Scientist: The surface this nanobody covers is mostly helical, with hydrophobic side chains flanked by acidic ones and loops at the edges. It belongs to a DUF3562 domain-containing protein from Burkholderia.

The target sequence is: MNTRKGYTDKEIADLEQVMDVLAENVEEFQALMKLRGMTEDQPGYQNFVAQFVRNKLRDEALRNEFVAKLGAA

The starting nanobody is: QVQLQESGGGLVQAGGSLRLSCAASGSLSDHYRMTWYRQAPGKQREWVATMLSDGRTRYASSVEGRFTLSRDNAKNTVYLQMNSLKPEDTAVYYCNLLMDFRMYWGQGTQVTVSS

Predicted complex (target, then binder):
């Protein structure tokens, strides 16, 4: 499915929540990327993002469908 | 690839105004955000304000009511209007584009507010 088309309002809100976590924690996120040797081009980057967001949102991440999508990639 | 160019920084007296610009060269996707961060000497980079691709804006509490984001879609440019500037607003201001979970950074523009 094309993830850029047909997003529900819930999916858009969930995507925005993921983006908020990244933007609000940019220093920690970039430091962790450097520590783990992760780059945005590597396989597993989307799962790395999902793990970071799960850590910040804890139980709220369970209700975020976009976190699940990133983790399944 | 996307490149960001900030401009509009400078020296201004407290109570004054500046307008920063962040111009993106390259293609923007349907879901992105352009964010201003600032970093004062010896401090961590601080989130200031974010423009979402649908035009919504969000502000840090320390700047809300004084700073205003706007956008010119034809130029792929976001502006940060900074009013009622205070010495504590002194910092290097960085533009960031978050698109497809990738971050692009400008080189920063210095804002100095004298008392």
């Amino acid at each position: 499915m094309n993830t850029r088309k047909g997003y529900t309002d819930k999916e858009i809100a969930d995507l925005e929540q993921v983006m908020d976590v990244l933007a609000e924690n940019v220093e920690e996120f970039q430091a962790l990327m450097k520590l783990r040797g992760m780059t945005e081009d590597q396989p597993g980057y989307q799962n790395f993002v999902a793990q970071f967001v799960r850590n910040k949102l804890r139980d709220e991440a369970l209700r975020n469908e976009f976190v699940a999508k990133l983790g399944a990639a | 690839q996307v490149q960001l160019q900030e401009s509009g920084g400078g020296l201004v007296q407290a109570g004054g105004s500046l307008r920063l610009s962040c111009a993106a060269s390259g293609s923007l996707s349907d879901h992105y955000r352009m964010t201003w961060y600032r970093q004062a000497p010896g401090k961590q980079r601080e989130w200031v304000a974010t423009m979402l691709s649908d035009g919504r804006t969000r502000y840090a509490s320390s700047v809300e009511g004084r700073f205003t984001l706007s956008r010119d879609n034809a130029k792929n440019t976001v502006y940060l209007q900074m009013n009622s500037l205070k010495p504590e607003d002194t910092a290097v201001y960085y533009c960031n584009l978050l698109m497809d979970f990738r971050m692009y950074w400008g080189q920063g523009t210095q804002v100095t507010v004298s008392s």

Colleague: Every structure and outcome here is a computational prediction, with nothing measured at the bench. Numbering runs sequentially along each chain, without an antibody scheme. Each variant is compared with the parent, the best design so far.

Scientist: Take L98Y, R102Y and M103I in the binder's CDR3. L98 rests on target M19 and L22, R102 pairs with E40 and D41, and M103 touches L22 and V26 and hydrogen-bonds to the E40 backbone.

Colleague: The variant badly underperforms in silico, with no reliable pose. Lost charge pairing or altered hydrophobic shapes could be responsible, but the mutations can't be separated.

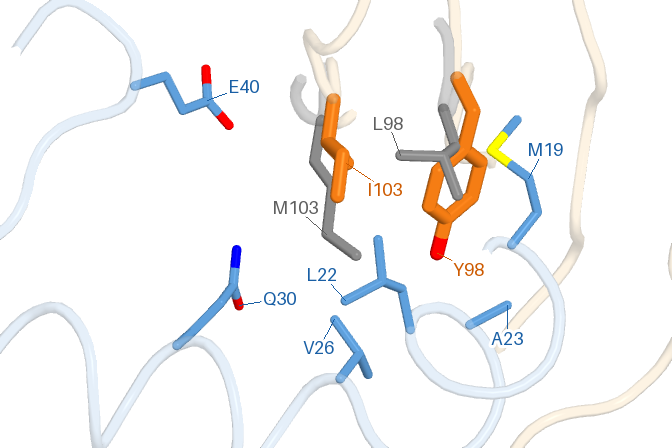
M103I and L98Y overlaid on the parent's pose near target M19, L22, V26 and E40, with old side chains gray, new ones orange and target residues blue. Dashes in these pictures mark polar contacts in a single prediction; the text counts only contacts that most of the models share.

Scientist: What about S29T in CDR1 with R56H in CDR2? S29 has no lasting contact, and R56 only grazes target E16.

Colleague: The modelled interaction gets weaker, and the binder's placement becomes uncertain. Such sparse contacts don't explain that, though removing a positive charge near an acidic surface might matter.

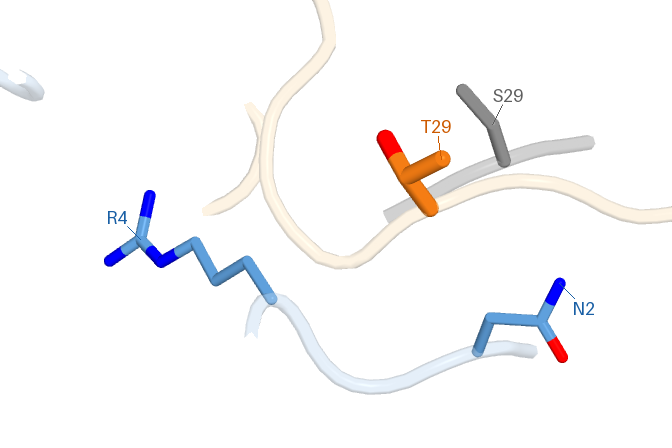
S29T beside target N2 and R4.

Scientist: And R33K in CDR1 with R58H in CDR2? R33 forms salt bridges with target E16 and D20 and lies against M19, while R58 pairs with D20.

Colleague: That is expected to hurt a great deal, and no clear pose emerges. Lysine is shorter than arginine and histidine is mostly neutral, so both may engage these acids less well.

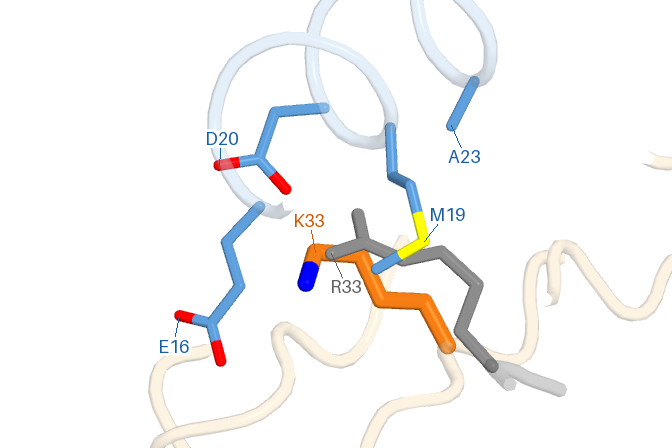
R33K with target E16, M19, D20 and A23.

Scientist: Suppose L52Y in CDR2 accompanies L98Y. L52 leans on target E16, and L98 on M19 and L22.

Colleague: This underperforms the parent in silico, again without a dependable pose. Both tyrosines add bulk and a polar tip, and either might crowd the helix.

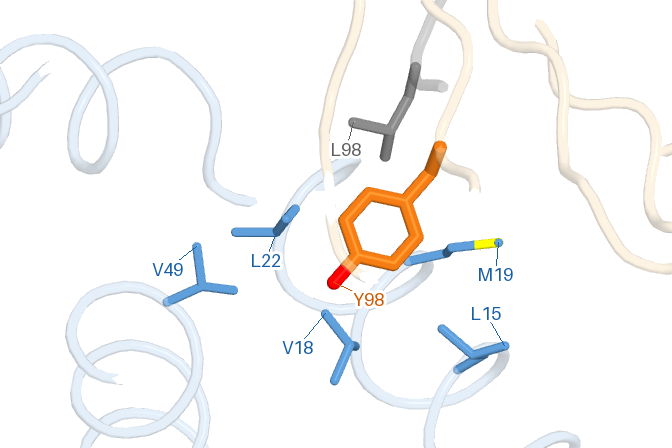
L98Y among target L15, V18, M19, L22 and V49.

Scientist: How do R33Y, T35V and M99Q fare? R33 bridges to target E16 and D20 and touches M19. Neither T35 in CDR1 nor M99 in CDR3 has a steady contact.

Colleague: The modelled interaction gets stronger, and this becomes the parent. Y33 lies on M19 and D20, hydrogen-bonding to D20 and the E16 backbone. V35 brushes A23, Q99 makes no steady contact, and binder F101 gains V49. Tyrosine plausibly suits a spot that is both greasy and polar, though the credit is shared.

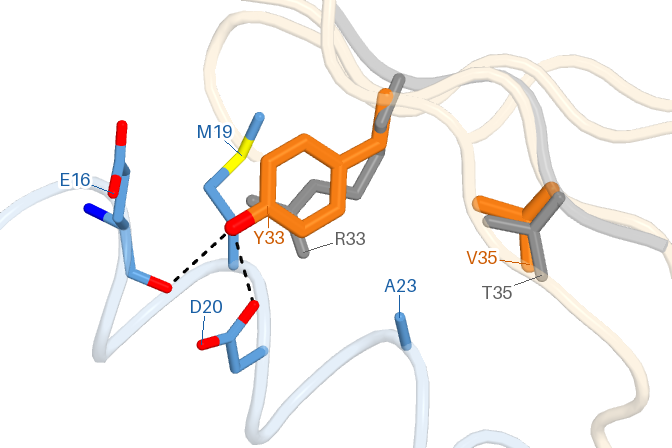
R33Y and T35V facing target E16, M19, D20 and A23.

Scientist: Then R102K with M103F? R102 now touches target E40, hydrogen-bonds to its backbone and pairs with D41. M103 sits on L22 and V26 and also bonds to the E40 backbone.

Colleague: The pair outperforms the parent in silico and is carried forward. K102 keeps the D41 salt bridge, and F103 retains methionine's contacts while reaching F29. Binder L98 gains A23 and F101 gains M19, although H31 loses Y7. The ring may fill the hydrophobic patch better while lysine preserves the charge.

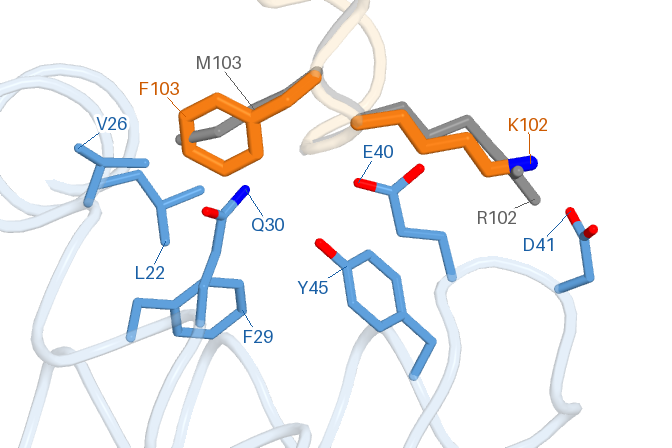
M103F and R102K near target L22, V26, F29, E40 and D41.

Scientist: Consider L52V, L98D and K102Q. L52 touches target E16, L98 covers M19, L22 and A23, and K102 rests on E40 and pairs with D41.

Colleague: The modelled interaction gets much weaker, and the binder sits differently. V52 meets target L35, D98 pairs with R36, and Q102 has no stable partner. Putting an acid on a hydrophobic patch while dropping a positive charge probably disfavors the original pose.

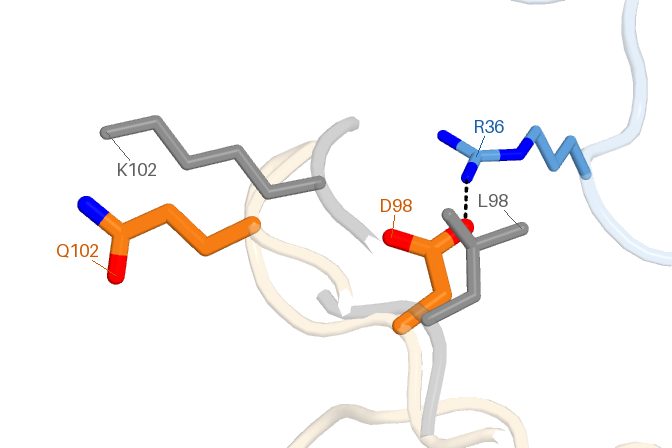
L98D and K102Q in superimposed binders, with target R36.

Scientist: What happens with H31N in CDR1, plus T50I and R58N in CDR2? H31 touches target R4 and L15, T50 skims A23, and R58 pairs with D20.

Colleague: They are expected to hurt severely, leaving no trustworthy pose. Asparagine offers neither histidine's ring nor arginine's charge, and either loss could contribute, as could the bulkier isoleucine.

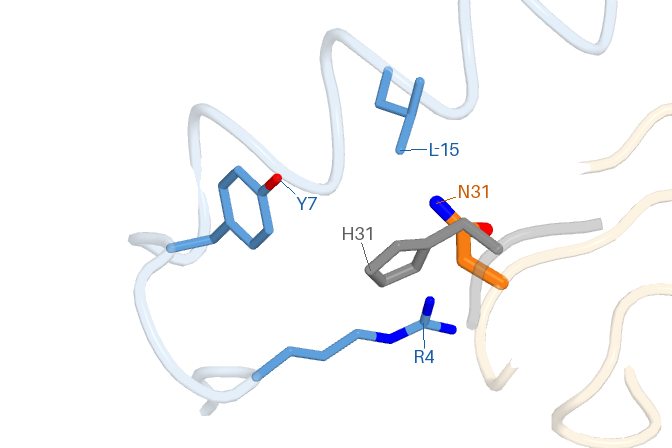
H31N overlaid on the parent's pose, with target R4, Y7 and L15.

Scientist: How about Y33K, V35T and F103N? Y33 engages target E16, M19 and D20, V35 sits on A23, and F103 covers L22, V26 and F29.

Colleague: In silico, this falls far below the parent, and the pose is unresolved. Every mutation makes a packing side chain more polar, which likely leaves the target's hydrophobic surface poorly covered.

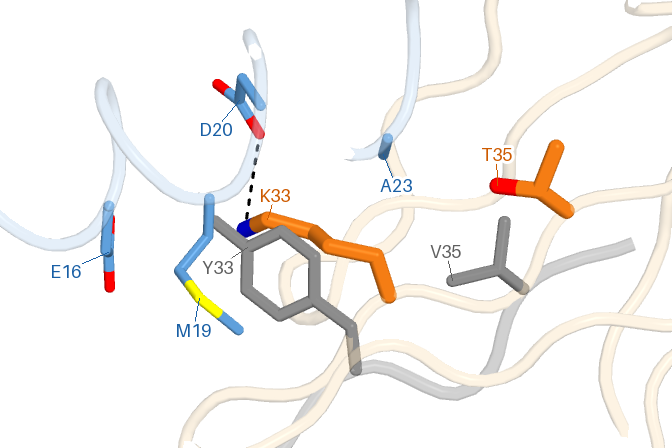
Y33K and V35T opposite target E16, M19, D20 and A23.

Scientist: And R58Q with K102H? R58 forms a salt bridge with target D20, and K102 with D41.

Colleague: The modelled interaction weakens sharply, with no settled placement. Both replacements are largely uncharged, so the binder probably loses attraction to separate acidic patches at once.

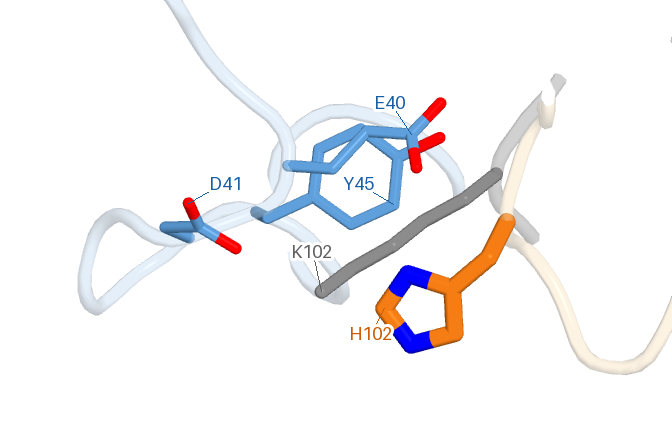
K102H beside target E40, D41 and Y45.

Scientist: What do L52A and D54R do in CDR2? L52 rests against target E16, and D54 sits near that same acid.

Colleague: They outperform the parent by a wide margin in silico, and both are kept. A52 hardly touches E16, while R54 pairs with it and lies on I12. Binder R56 gains a salt bridge to D20, and R58 one to E24, although L98 loses L22 and framework R45 loses a hydrogen bond to Q30. Turning repulsion into attraction is the likely reason, with alanine perhaps making room.

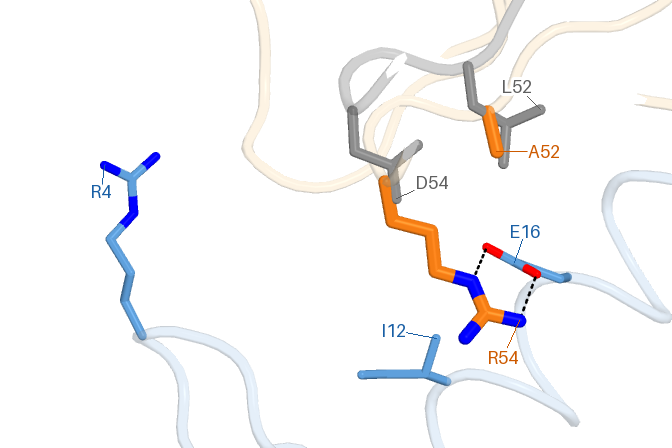
D54R and L52A near target R4, I12 and E16.

Scientist: Now take H31L with V35T. H31 nestles against target T3, Y7, I12 and L15, and V35 against A23.

Colleague: This combination is expected to hurt. L31 keeps only I12, T35 just grazes A23, and binder R54 loses its E16 salt bridge. L98 trades A23 for L22. Histidine's flat, polar ring may fit this mixed corner better than leucine, though V35T could also contribute.

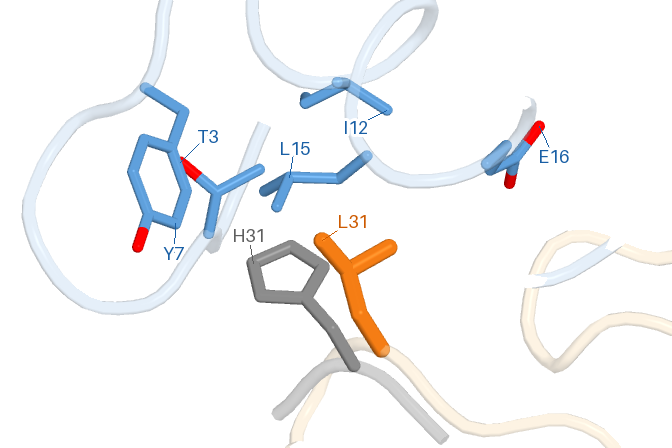
H31L among target T3, Y7, I12, L15 and E16.

Scientist: What about V35I and K102G? V35 contacts target A23, while K102 lies on E40 and pairs with D41.

Colleague: The modelled interaction gets weaker. I35 still meets A23, but binder L98 no longer does, and G102 scarcely reaches E40. The missing D41 salt bridge is a plausible cause, as is a floppier loop.

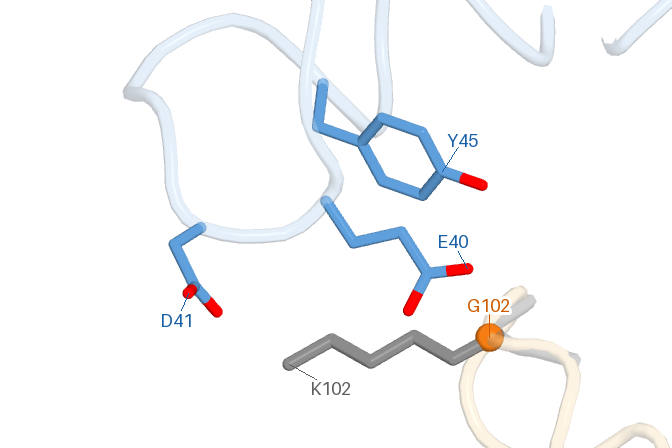
K102G next to target E40, D41 and Y45.

Scientist: And H31R with L98W? H31 touches target T3, Y7, I12 and L15, and L98 touches M19 and A23.

Colleague: That variant underperforms heavily in silico. R31 retains only Y7, and W98 lies on M19 and L22. Binder F101 leaves L15 and L22 and picks up Y45 and Q46, suggesting that tryptophan's bulk displaces it.

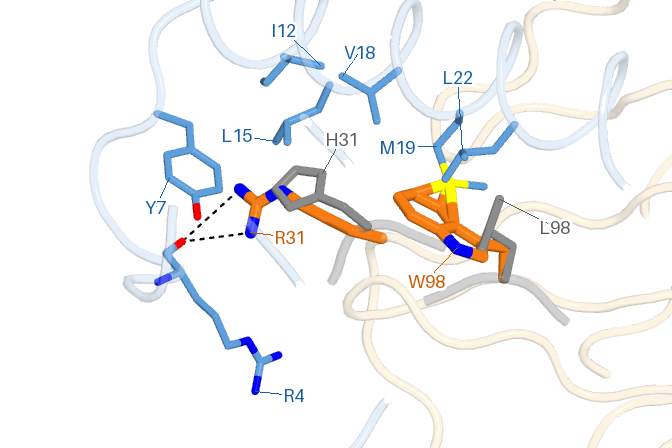
H31R and L98W with target R4, Y7, L15, M19 and L22.

Scientist: Consider Y33W, R58N and F103K. Y33 engages target E16, M19 and D20, R58 pairs with D20 and E24, and F103 covers L22, V26 and F29.

Colleague: A large loss is predicted, and no convincing pose remains. Tryptophan lacks tyrosine's hydroxyl, asparagine can't form salt bridges, and lysine brings charge to a greasy patch. Any of these might be responsible.

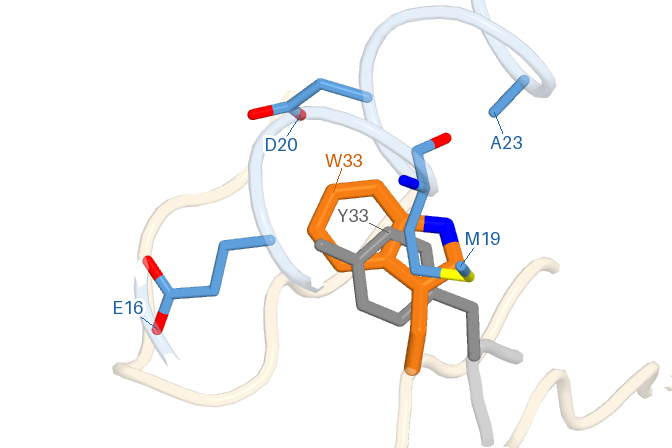
Y33W facing target E16, M19, D20 and A23.

Scientist: How does H31Q with F103N compare? H31 contacts target T3, Y7, I12 and L15. F103 lies on L22, V26 and F29 and bonds to the E40 backbone.

Colleague: The modelled interaction gets far weaker. Q31 holds only Y7, and N103 hydrogen-bonds to E40 but gives up the hydrophobic contacts. Binder Y33 also loses D20. The added hydrogen bonding apparently can't make up for the lost ring packing.

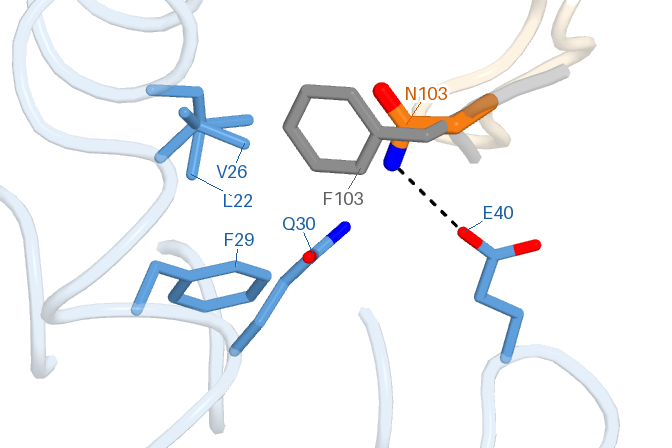
F103N near target L22, V26, F29, Q30 and E40.

Scientist: Which design comes out best overall?

Colleague: The one carrying R33Y, T35V, L52A, D54R, M99Q, R102K and M103F. It far outperforms the start in silico and has a confidently predicted interface.

Its sequence is: QVQLQESGGGLVQAGGSLRLSCAASGSLSDHYYMVWYRQAPGKQREWVATMASRGRTRYASSVEGRFTLSRDNAKNTVYLQMNSLKPEDTAVYYCNLLQDFKFYWGQGTQVTVSS

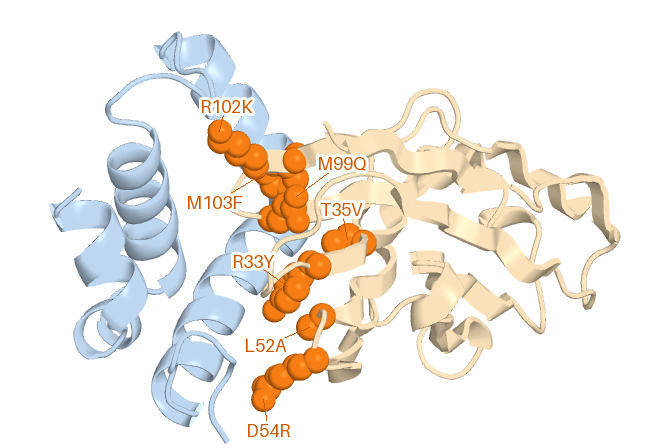
The whole final complex, with the target pale blue, the binder pale orange and side chains that differ from the start as orange spheres.

Scientist: So what does this target want from a binder?

Colleague: The predictions favor a hydrophobic center with positive charges around it. Binder F101 covers target L15, V18, M19, L22 and L70, F103 covers L22, V26 and F29, and the modestly sized L98 and V35 meet A23. Framework Y37 and W105 add packing on V26. Y33 combines a ring on M19 with hydrogen bonds to D20 and the E16 backbone, while H31 fits beside Y7, I12 and L15.

For the acids, they favor arginines at binder positions 54, 56 and 58 facing target E16, D20 and E24, with a small neighbor at 52. R45 pairs with E27, and lysine at 102 with D41.

They disfavor an acid at binder position 54, large aromatics or an acid at 98, polar side chains at 103, replacing H31, and losing the charge at 58 or 102. Since the mutations always come in groups, each preference is an inference.